# Designing a minibinder against a Rhodobacterales histidine phosphotransferase

An arginine stands out at this site on a histidine phosphotransferase family protein from Rhodobacterales, its long, positively charged side chain lying beside a hydrophobic stretch of leucines and methionine. The partner was a helical minibinder of 80 residues. All structures and outcomes here were computed by prediction and comparison, and none was measured.

Target sequence (possibly a single domain): MRLAFGAASREQVCSRTEILSILDAVAQGGRLRYGWHVSGDVARLDARVALLAAMCVESALPMGGEIDLRKSGADWEVQTQNNRLTLDPNLWGPLGRNACPDDLSAAQVHFGLLGPMAEEAGRTPQVSHGADWVKIAF

Starting binder: NSSDEEVLKFLRLLRILFLFASDDEEEIKEFKEVIASFDAKDLLNYFYAEFIKWRKSSSSKGGVDDLIKEFIEDLKKLKQ

In silico complex, binder last:
Amino acid sequence: MRLAFGAASREQVCSRTEILSILDAVAQGGRLRYGWHVSGDVARLDARVALLAAMCVESALPMGGEIDLRKSGADWEVQTQNNRLTLDPNLWGPLGRNACPDDLSAAQVHFGLLGPMAEEAGRTPQVSHGADWVKIAF
Amino acid sequence: NSSDEEVLKFLRLLRILFLFASDDEEEIKEFKEVIASFDAKDLLNYFYAEFIKWRKSSSSKGGVDDLIKEFIEDLKKLKQ
């Protein structure tokens, strides 16, 4: 059984081309755009966290928009700026405390997975926001 | 249609979860065949059921990988 096990899987990298292919498939038919501003290869574990964080940010954009993913050194930021931002406190409050929200629907399970997945990558998501922006850093 | 949007979100989630997938070509082929044999709405329901069970476990020490493993095992049983 090799699905999600072994030290080799933790050390694997994702190419920019592979990531862009995933983002193209995700954006198809939607009102969301993804800006992947990361150069070169990245750790698979980090890429998985970044993309899951982007799914959480997507939930704040009911009218669509752009989600930007950046890496500076070891640090990651997933953010959006939009005049029509909606932050459900029942989802974003627990996420900012690195806790699983109560009463998640099937459409919201990513809010319960981000913390544990980030922990596997050795990271802790930090949420910040203003009136028209939200950022998940890790 | 909100139901269709939920299914599309779920398919995106699966894609993200499998970024950590094996570098074994045969195992990857098996995953693709198992996933492809189910309707996407059924996959969402099966995953959600596993998510609920996984979250209730006080020893979720295996993390998301255990959730993914149990999901795939359930699908294999249903595929027969």

In the starting model, the binder's first helix laid Leu13 and Ile16 against the target's Leu51, Leu52, Met55 and Leu113. Its third helix set Tyr48, Phe51 and Trp54 along the target from Leu104 to Pro116. The arginine, target Arg48, formed a salt bridge with binder Asp65.

Each variant was built from and compared with the current lead, initially the starting binder. Every change refers to a binder residue.

## 1. Phe20 to Leu

My guess from the models was that Phe20 to Leu left binding unchanged. In the first helix, the phenylalanine had rested against the target's Ser9, Leu45 and Arg48. Leucine stayed beside Arg48 but otherwise met Ile22, Ala47 and Leu51, so an aromatic ring seemed dispensable here. The starting binder remained the lead.

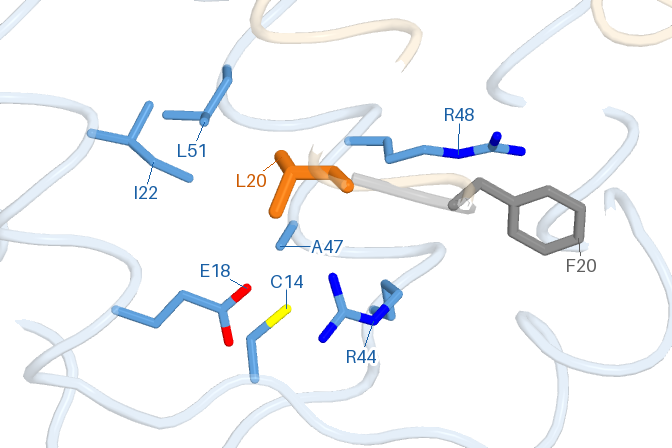
Phe20 to Leu, with the old side chain gray, the new one orange and target residues, including Ile22, Ala47, Arg48 and Leu51, blue. Dashes in these pictures mark polar contacts in a single prediction; the text counts only contacts that most of the models share.

## 2. Glu27 to Asp

What Glu27 to Asp produced in the prediction was essentially unaltered binding. The glutamate, in the second helix, had only grazed the target's Arg2 and Leu3. The shorter aspartate settled against Leu3, and binder Asp65 gained a hydrogen bond to the backbone of target Gly6. These peripheral contacts apparently counted for little, and the change was not kept.

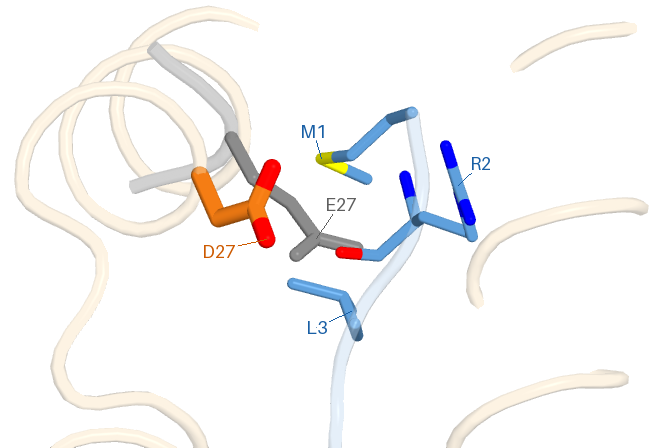
Glu27 to Asp, with target Met1, Arg2 and Leu3.

## 3. Phe51 to Glu and Ile72 to Leu

The variant with Phe51 to Glu and Ile72 to Leu was one to drop, predicted to bind far worse. No reliable placement on the target emerged. Phe51, in the third helix, had covered the target's Leu104, Val109, Gly112 and Leu113, while Ile72, in the fourth, had made no consistent contact. Putting a charge on that nonpolar patch was the likelier cause, though the changes were not tested separately.

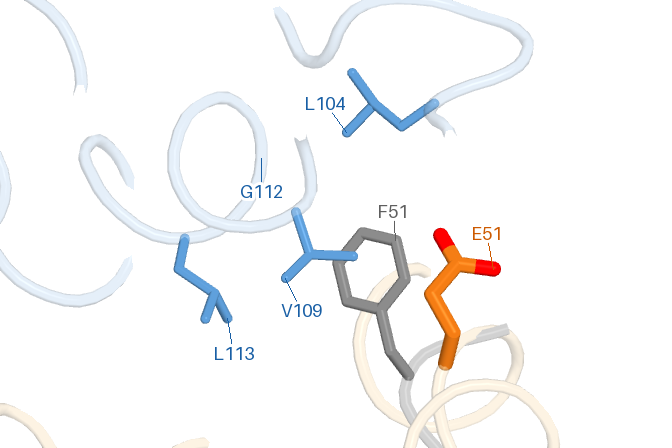
Phe51 to Glu, with target Leu104, Val109, Gly112 and Leu113.

## 4. Glu27 to Ile

The takeaway for Glu27 to Ile was that predicted binding held steady. Isoleucine gave up the glutamate's faint contact with target Arg2 and Leu3. Binder Val64 gained a backbone hydrogen bond to target Glu120, while binder Asp23 lost its hydrogen bond to target Gln12. Position 27 evidently did not need a negative charge, and the lead stood.

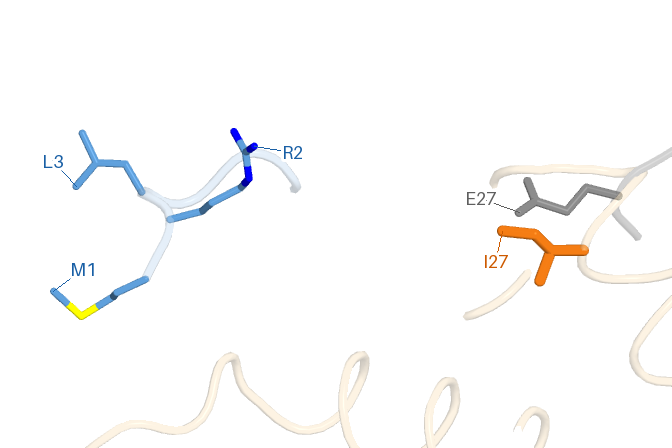
Glu27 to Ile, with target Met1, Arg2 and Leu3.

## 5. Leu19 to Ile and Glu73 to Leu

My reading of the prediction was that Leu19 to Ile with Glu73 to Leu left binding about where it was. In the first helix, Leu19 had touched target Ile22 and made a backbone hydrogen bond to target Arg44. Isoleucine, similarly hydrophobic, kept only the Ile22 contact. Position 73, in the fourth helix, stayed clear of the target either way. Neither change was kept.

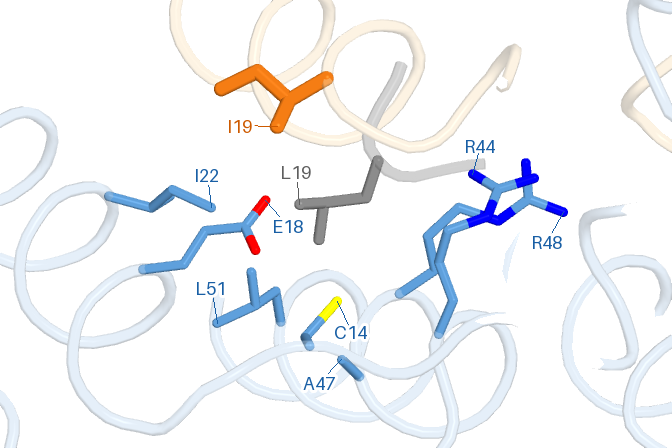
Leu19 to Ile, with target residues including Glu18, Ile22 and Arg44.

## 6. Phe31 to Arg and Phe51 to Leu

Together, Phe31 to Arg and Phe51 to Leu produced far weaker predicted binding, with no dependable binding arrangement. Leucine may have been too small to replace the ring over the target's Leu104, Val109, Gly112 and Leu113. However, although Phe31 in the second helix had no regular target contact, a charge there could have disturbed the binder's own fold. Both changes were discarded.

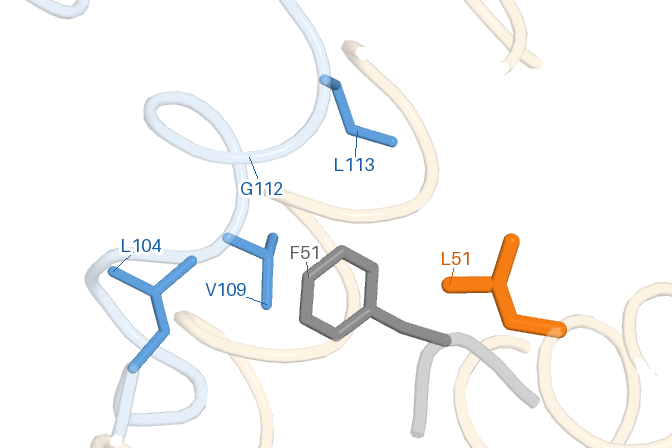
Phe51 to Leu, with the variant laid onto the earlier design's pose beside target Leu104, Val109, Gly112 and Leu113.

## 7. Glu6 to Val and Ile68 to Asn

The variant with Glu6 to Val and Ile68 to Asn showed no real gain or loss in predicted binding. Early in the first helix, valine leaned on target Ala107 as glutamate had, suggesting that this contact needed no charge. Asn68, in the fourth helix, brushed target Phe5 where isoleucine had made no lasting contact. Binder Val64 also gained a backbone hydrogen bond to target Glu120. The lead was unchanged.

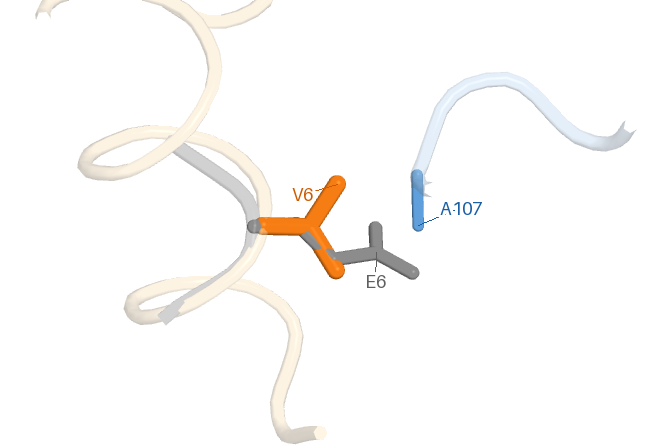
Glu6 to Val, with target Ala107.

## 8. Glu6 to Arg and Arg15 to Pro

For Glu6 to Arg with Arg15 to Pro, the takeaway was that computed binding held roughly level. Arg6 only skimmed target Ala106 and Ala107, and position 15 exchanged a light touch on target Ala25 for one on Ile22. The binder shifted, and its Asp23 lost the hydrogen bond to target Gln12. Proline usually strains a helix, and the contacts did not explain its tolerance in the first helix here. The pair was set aside.

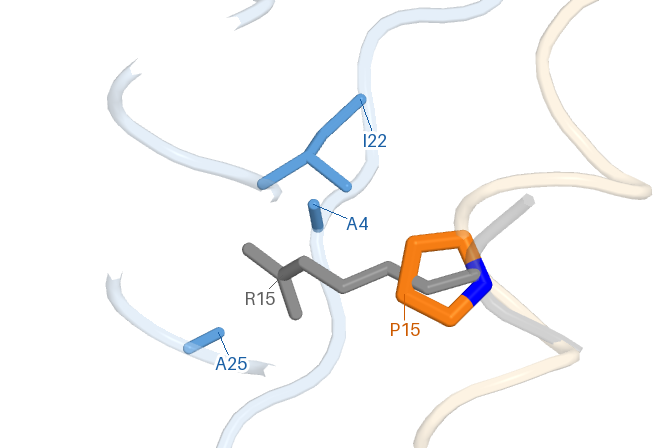
Arg15 to Pro, with target Ala4, Ile22 and Ala25.

## 9. Ser22 to Arg and Glu27 to Gln

My guess, going by the models, was that Ser22 to Arg with Glu27 to Gln made little difference to binding. The loop serine had just reached target Leu3. Arginine lay against target Arg44, where added contact may have been offset by repulsion between positive charges. Gln27 lost the slight contact with the target's N-terminus, and binder Asp23 lost its bond to target Gln12. The starting binder stayed in front.

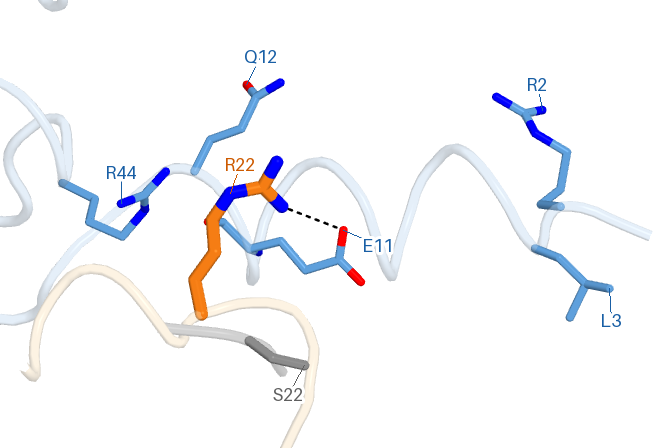
Ser22 to Arg, with target residues including Leu3, Gln12 and Arg44.

## 10. Asp65 to Asn

What Asp65 to Asn produced was tighter predicted binding. In the fourth helix, the aspartate had formed a salt bridge with target Arg48 but also sat near the negatively charged target Glu120. Neutral asparagine still hydrogen-bonded to Arg48, so it probably relieved the repulsion while preserving a polar link.

Elsewhere, binder Leu17 gained a backbone hydrogen bond to target Arg48, and binder Leu19 and Phe20 reached target Ala47 and Gln12, respectively. Binder Asp23 lost its bond to Gln12. This variant became the current lead, and Asn65 was carried forward.

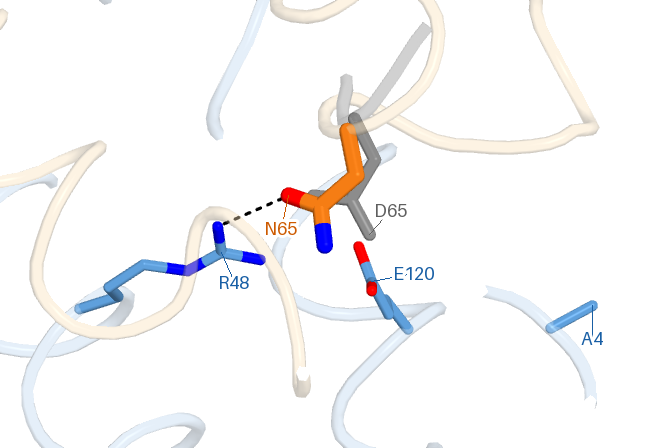
Asp65 to Asn, with target Ala4, Arg48 and Glu120.

## 11. Leu13 to Gly

The Leu13 to Gly variant was a drop, with far worse predicted binding. From the first helix, leucine had spanned the target's Met55 and Leu113, whereas glycine scarcely reached Met55. The binder shifted, making new contacts with target Ile22, Ala25 and Val26 and losing others with Arg48 and Met55. Removing the side chain likely left a hydrophobic gap, and glycine may also have loosened the helix.

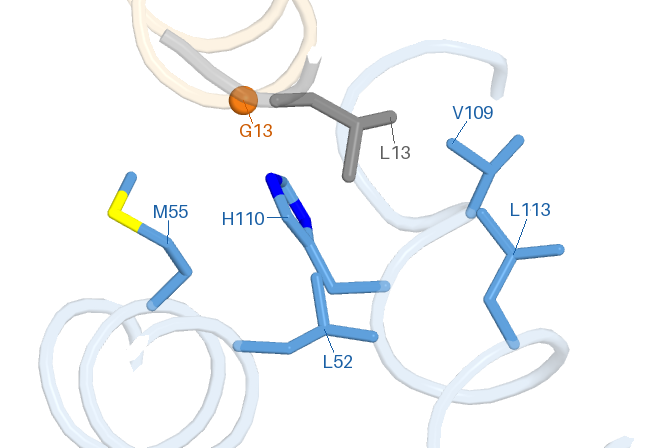
Leu13 to Gly, with target residues including Leu52, Met55 and Leu113.

## 12. Glu27 to Gly and Leu67 to Tyr

The takeaway for Glu27 to Gly with Leu67 to Tyr was that predicted binding deteriorated sharply. Position 27 had no stable target contact before or after. In the fourth helix, Tyr67 pressed against target Leu113, which leucine had only brushed, and binder Ile68 reached target Phe5. The first helix lost contacts with target Met55 and Arg48. Crowding by tyrosine or a helix weakened by glycine could have been responsible. The Asn65 design remained the lead.

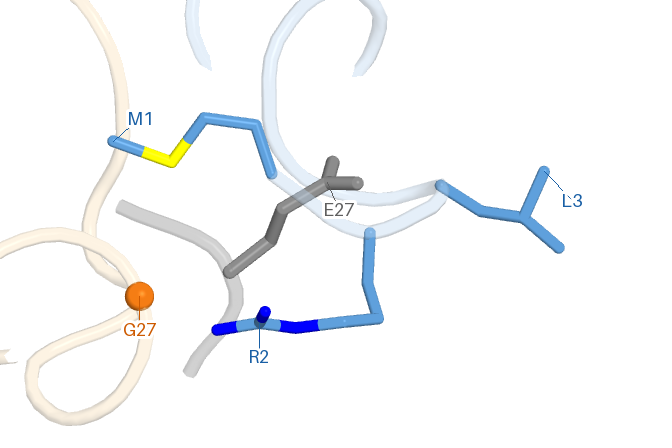
Glu27 to Gly, with target Met1, Arg2 and Leu3.

## 13. Phe20 to Lys

My estimate from the models was that Phe20 to Lys left binding much the same. In the current lead, Phe20 touched the target's Gln12, Arg44, Leu45 and Arg48, with a backbone hydrogen bond to Arg48. Lysine retained only the contacts with Gln12 and Arg44. Tolerance of a charge suggested a partly exposed position, where a flexible side chain could reach water. The change was not adopted.

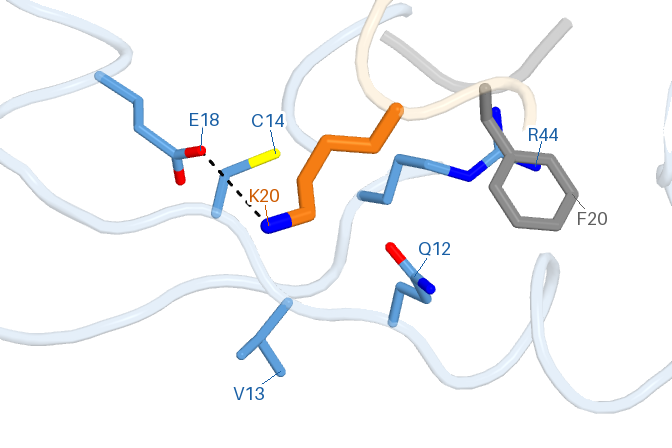
Phe20 to Lys, with the old binder laid onto the new pose near target residues including Gln12 and Arg44.

## 14. Ile16 to Asp

Ile16 to Asp produced much weaker binding in the prediction. The isoleucine, in the first helix, had nestled against the target's Arg48, Leu51 and Met55. Aspartate left them and made only glancing contact with target Ile22. The binder moved, bringing its Phe20 to target Cys14 and Ala47. A short, charged side chain was probably too costly to bury on this greasy surface, even with Arg48 nearby. Ile16 was retained.

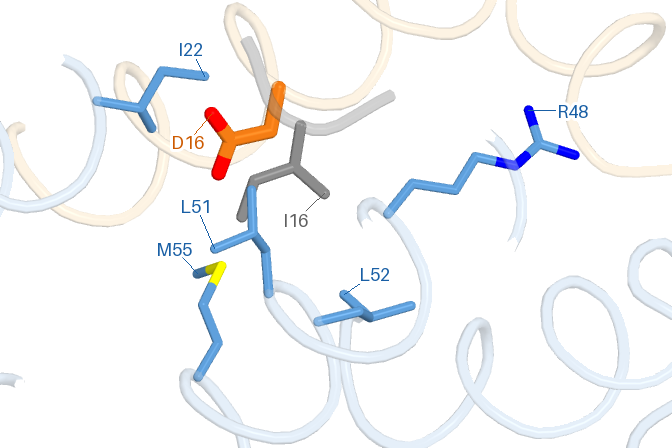
Ile16 to Asp, with target Ile22, Arg48, Leu51, Leu52 and Met55.

## 15. Ile16 to Leu

The Ile16 to Leu variant was computed to bring neither gain nor loss. Leucine kept the contacts with target Leu51 and Met55 and traded Arg48 for Leu52. As the binder shifted, its Arg12 swapped packing against target Val26 for hydrogen bonds to that residue's backbone and to target Tyr34. Beside the aspartate result, this suggested that hydrophobic bulk mattered more than exact branching. The lead stayed as it was.

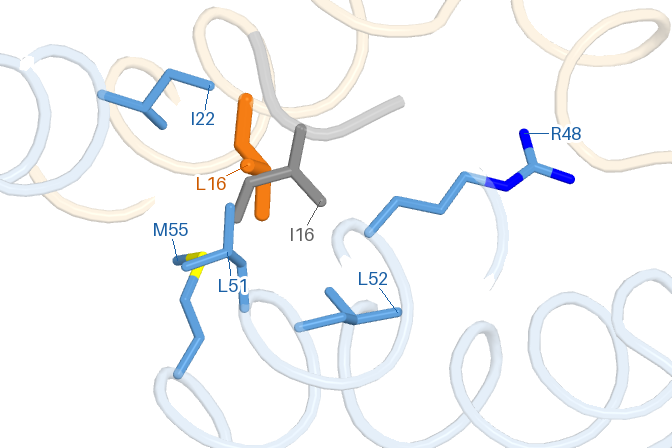
Ile16 to Leu, with target Ile22, Arg48, Leu51, Leu52 and Met55.

## 16. Phe20 to Gln and Asp23 to Leu

For Phe20 to Gln with Asp23 to Leu, the takeaway was steady predicted binding. Glutamine preserved the packing against target Arg44, Leu45 and Arg48, but not the Gln12 contact or the backbone bond. In the loop, Leu23 lost the aspartate's marginal contacts with target Ala8 and Gln12.

Binder Val64 parted from target Leu113, and binder Asn65 lost its bond to target Arg48, hinting that this bond was not essential. Neither change went forward.

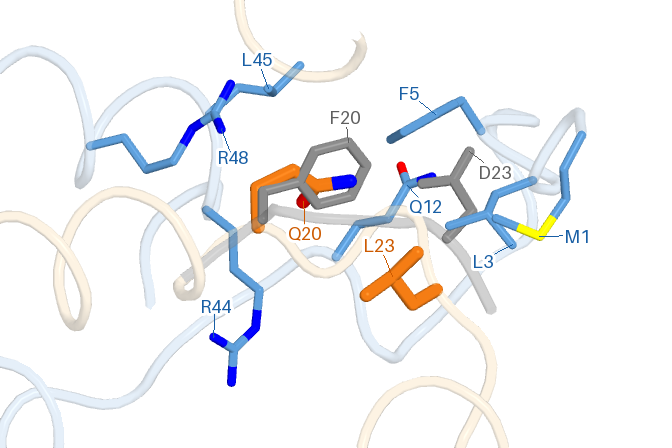
Phe20 to Gln and Asp23 to Leu, with target residues including Gln12, Arg44, Leu45 and Arg48.

## 17. Arg55 to Met

My guess from the prediction was that Arg55 to Met weakened binding. The arginine, in the third helix, had lain against target Cys100 and hydrogen-bonded to the backbone of target Pro101. Methionine kept the Cys100 contact, but its side chain cannot donate that bond. The binder shifted and lost first-helix contacts with target Met55 and Arg48. The arginine had probably helped anchor this edge, and it stayed in the lead.

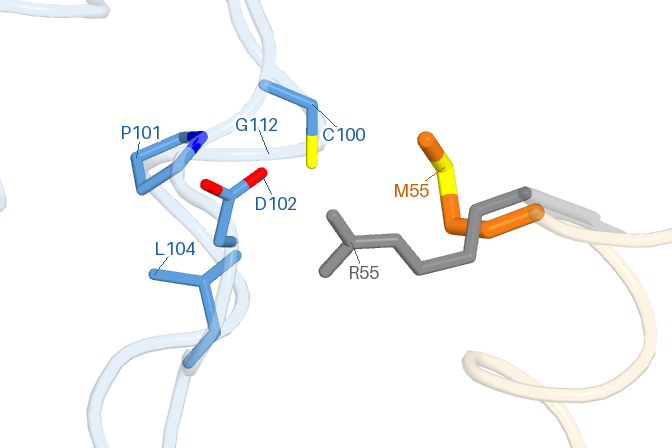
Arg55 to Met, with target residues including Cys100, Pro101 and Leu104.

## 18. Arg12 to Tyr and Asp24 to Tyr

What Arg12 to Tyr with Asp24 to Tyr produced was weaker modelled binding. In the first helix, Arg12 had touched target Val26 and formed a salt bridge with target Glu58. Tyrosine kept Val26 and added packing and a hydrogen bond at target Ala25, but gave up the charge pair. Loop position 24, previously out of contact, grazed target Ala8.

The binder shifted and lost backbone bonds to target Arg48. The missing salt bridge was a plausible but unproven cause, and both changes were dropped.

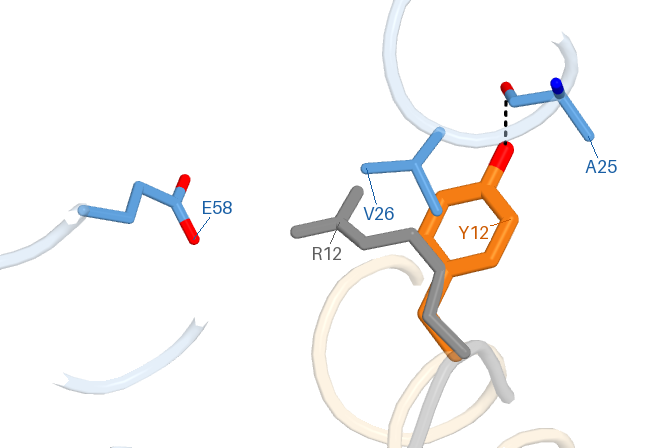
Arg12 to Tyr, with target Ala25, Val26 and Glu58.

## 19. Ser3 to Glu and Leu19 to Arg

The variant with Ser3 to Glu and Leu19 to Arg was a keeper, predicted to bind the target better. Position 3, at the start of the first helix, stayed off the target. Arg19 gave up the leucine's contacts with target Ala47 and Arg48, kept the Ile22 packing and the backbone bond to Arg44, and added a salt bridge with target Glu18.

The binder shifted, bringing its Arg15 against target Ala25 and its Phe20 against target Cys14 and Ile22. Some first-helix contacts with target Met55 and Arg48 disappeared, so those alone were a poor guide to earlier losses. The new salt bridge was the likeliest benefit, although Glu3 could have contributed by stabilizing the helix. Both changes were carried forward.

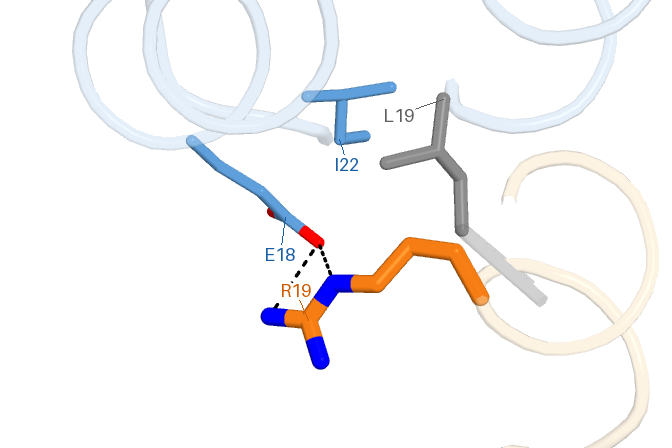
Leu19 to Arg, with the old binder laid onto the new pose beside target Glu18 and Ile22.

## The best design

The best design combined Ser3 to Glu, Leu19 to Arg and Asp65 to Asn. It was predicted to bind better than the starting binder, and its interface was modelled with confidence.

Final binder: NSEDEEVLKFLRLLRILFRFASDDEEEIKEFKEVIASFDAKDLLNYFYAEFIKWRKSSSSKGGVNDLIKEFIEDLKKLKQ

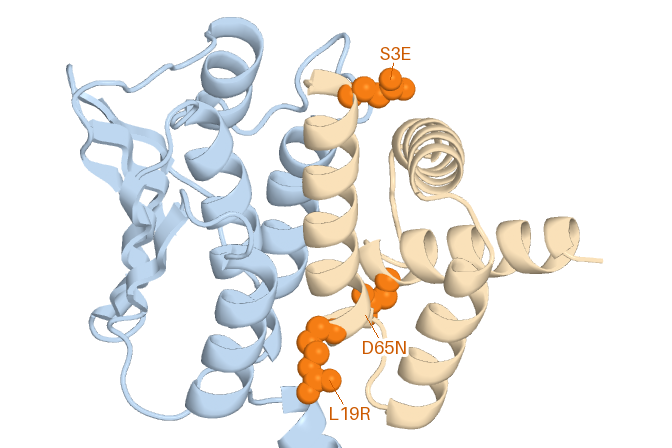
The whole final complex, with the target pale blue, the binder pale orange and the side chains that differ from the start as orange spheres.

## What this target wants

The predictions favored a hydrophobic center. Binder position 13 needed a side chain such as leucine to span target Met55 and Leu113, and position 16 took isoleucine or leucine against target Leu51 and Met55. Phe51 looked worth preserving over target Leu104, Val109, Gly112 and Leu113, though it was only changed alongside other residues. Binder Tyr48, Trp54 and Val64 extended this surface but were never varied.

Around that center, the models favored polar groups matched to their surroundings. Binder Arg55 reached the backbone of target Pro101, and neutral Asn65 suited the space between target Arg48 and Glu120. Arginines at binder positions 12 and 19 paired with target Glu58 and Glu18, with support only from combined changes. Positions 6 and 20 were permissive, as was 27 with aspartate, isoleucine or glutamine.

The predictions argued against glycine at binder position 13, aspartate at 16 or 65, and methionine at 55. They also disfavored, without separating the causes, the pairs that replaced Phe51 or Arg12 and the combination of Gly27 with Tyr67.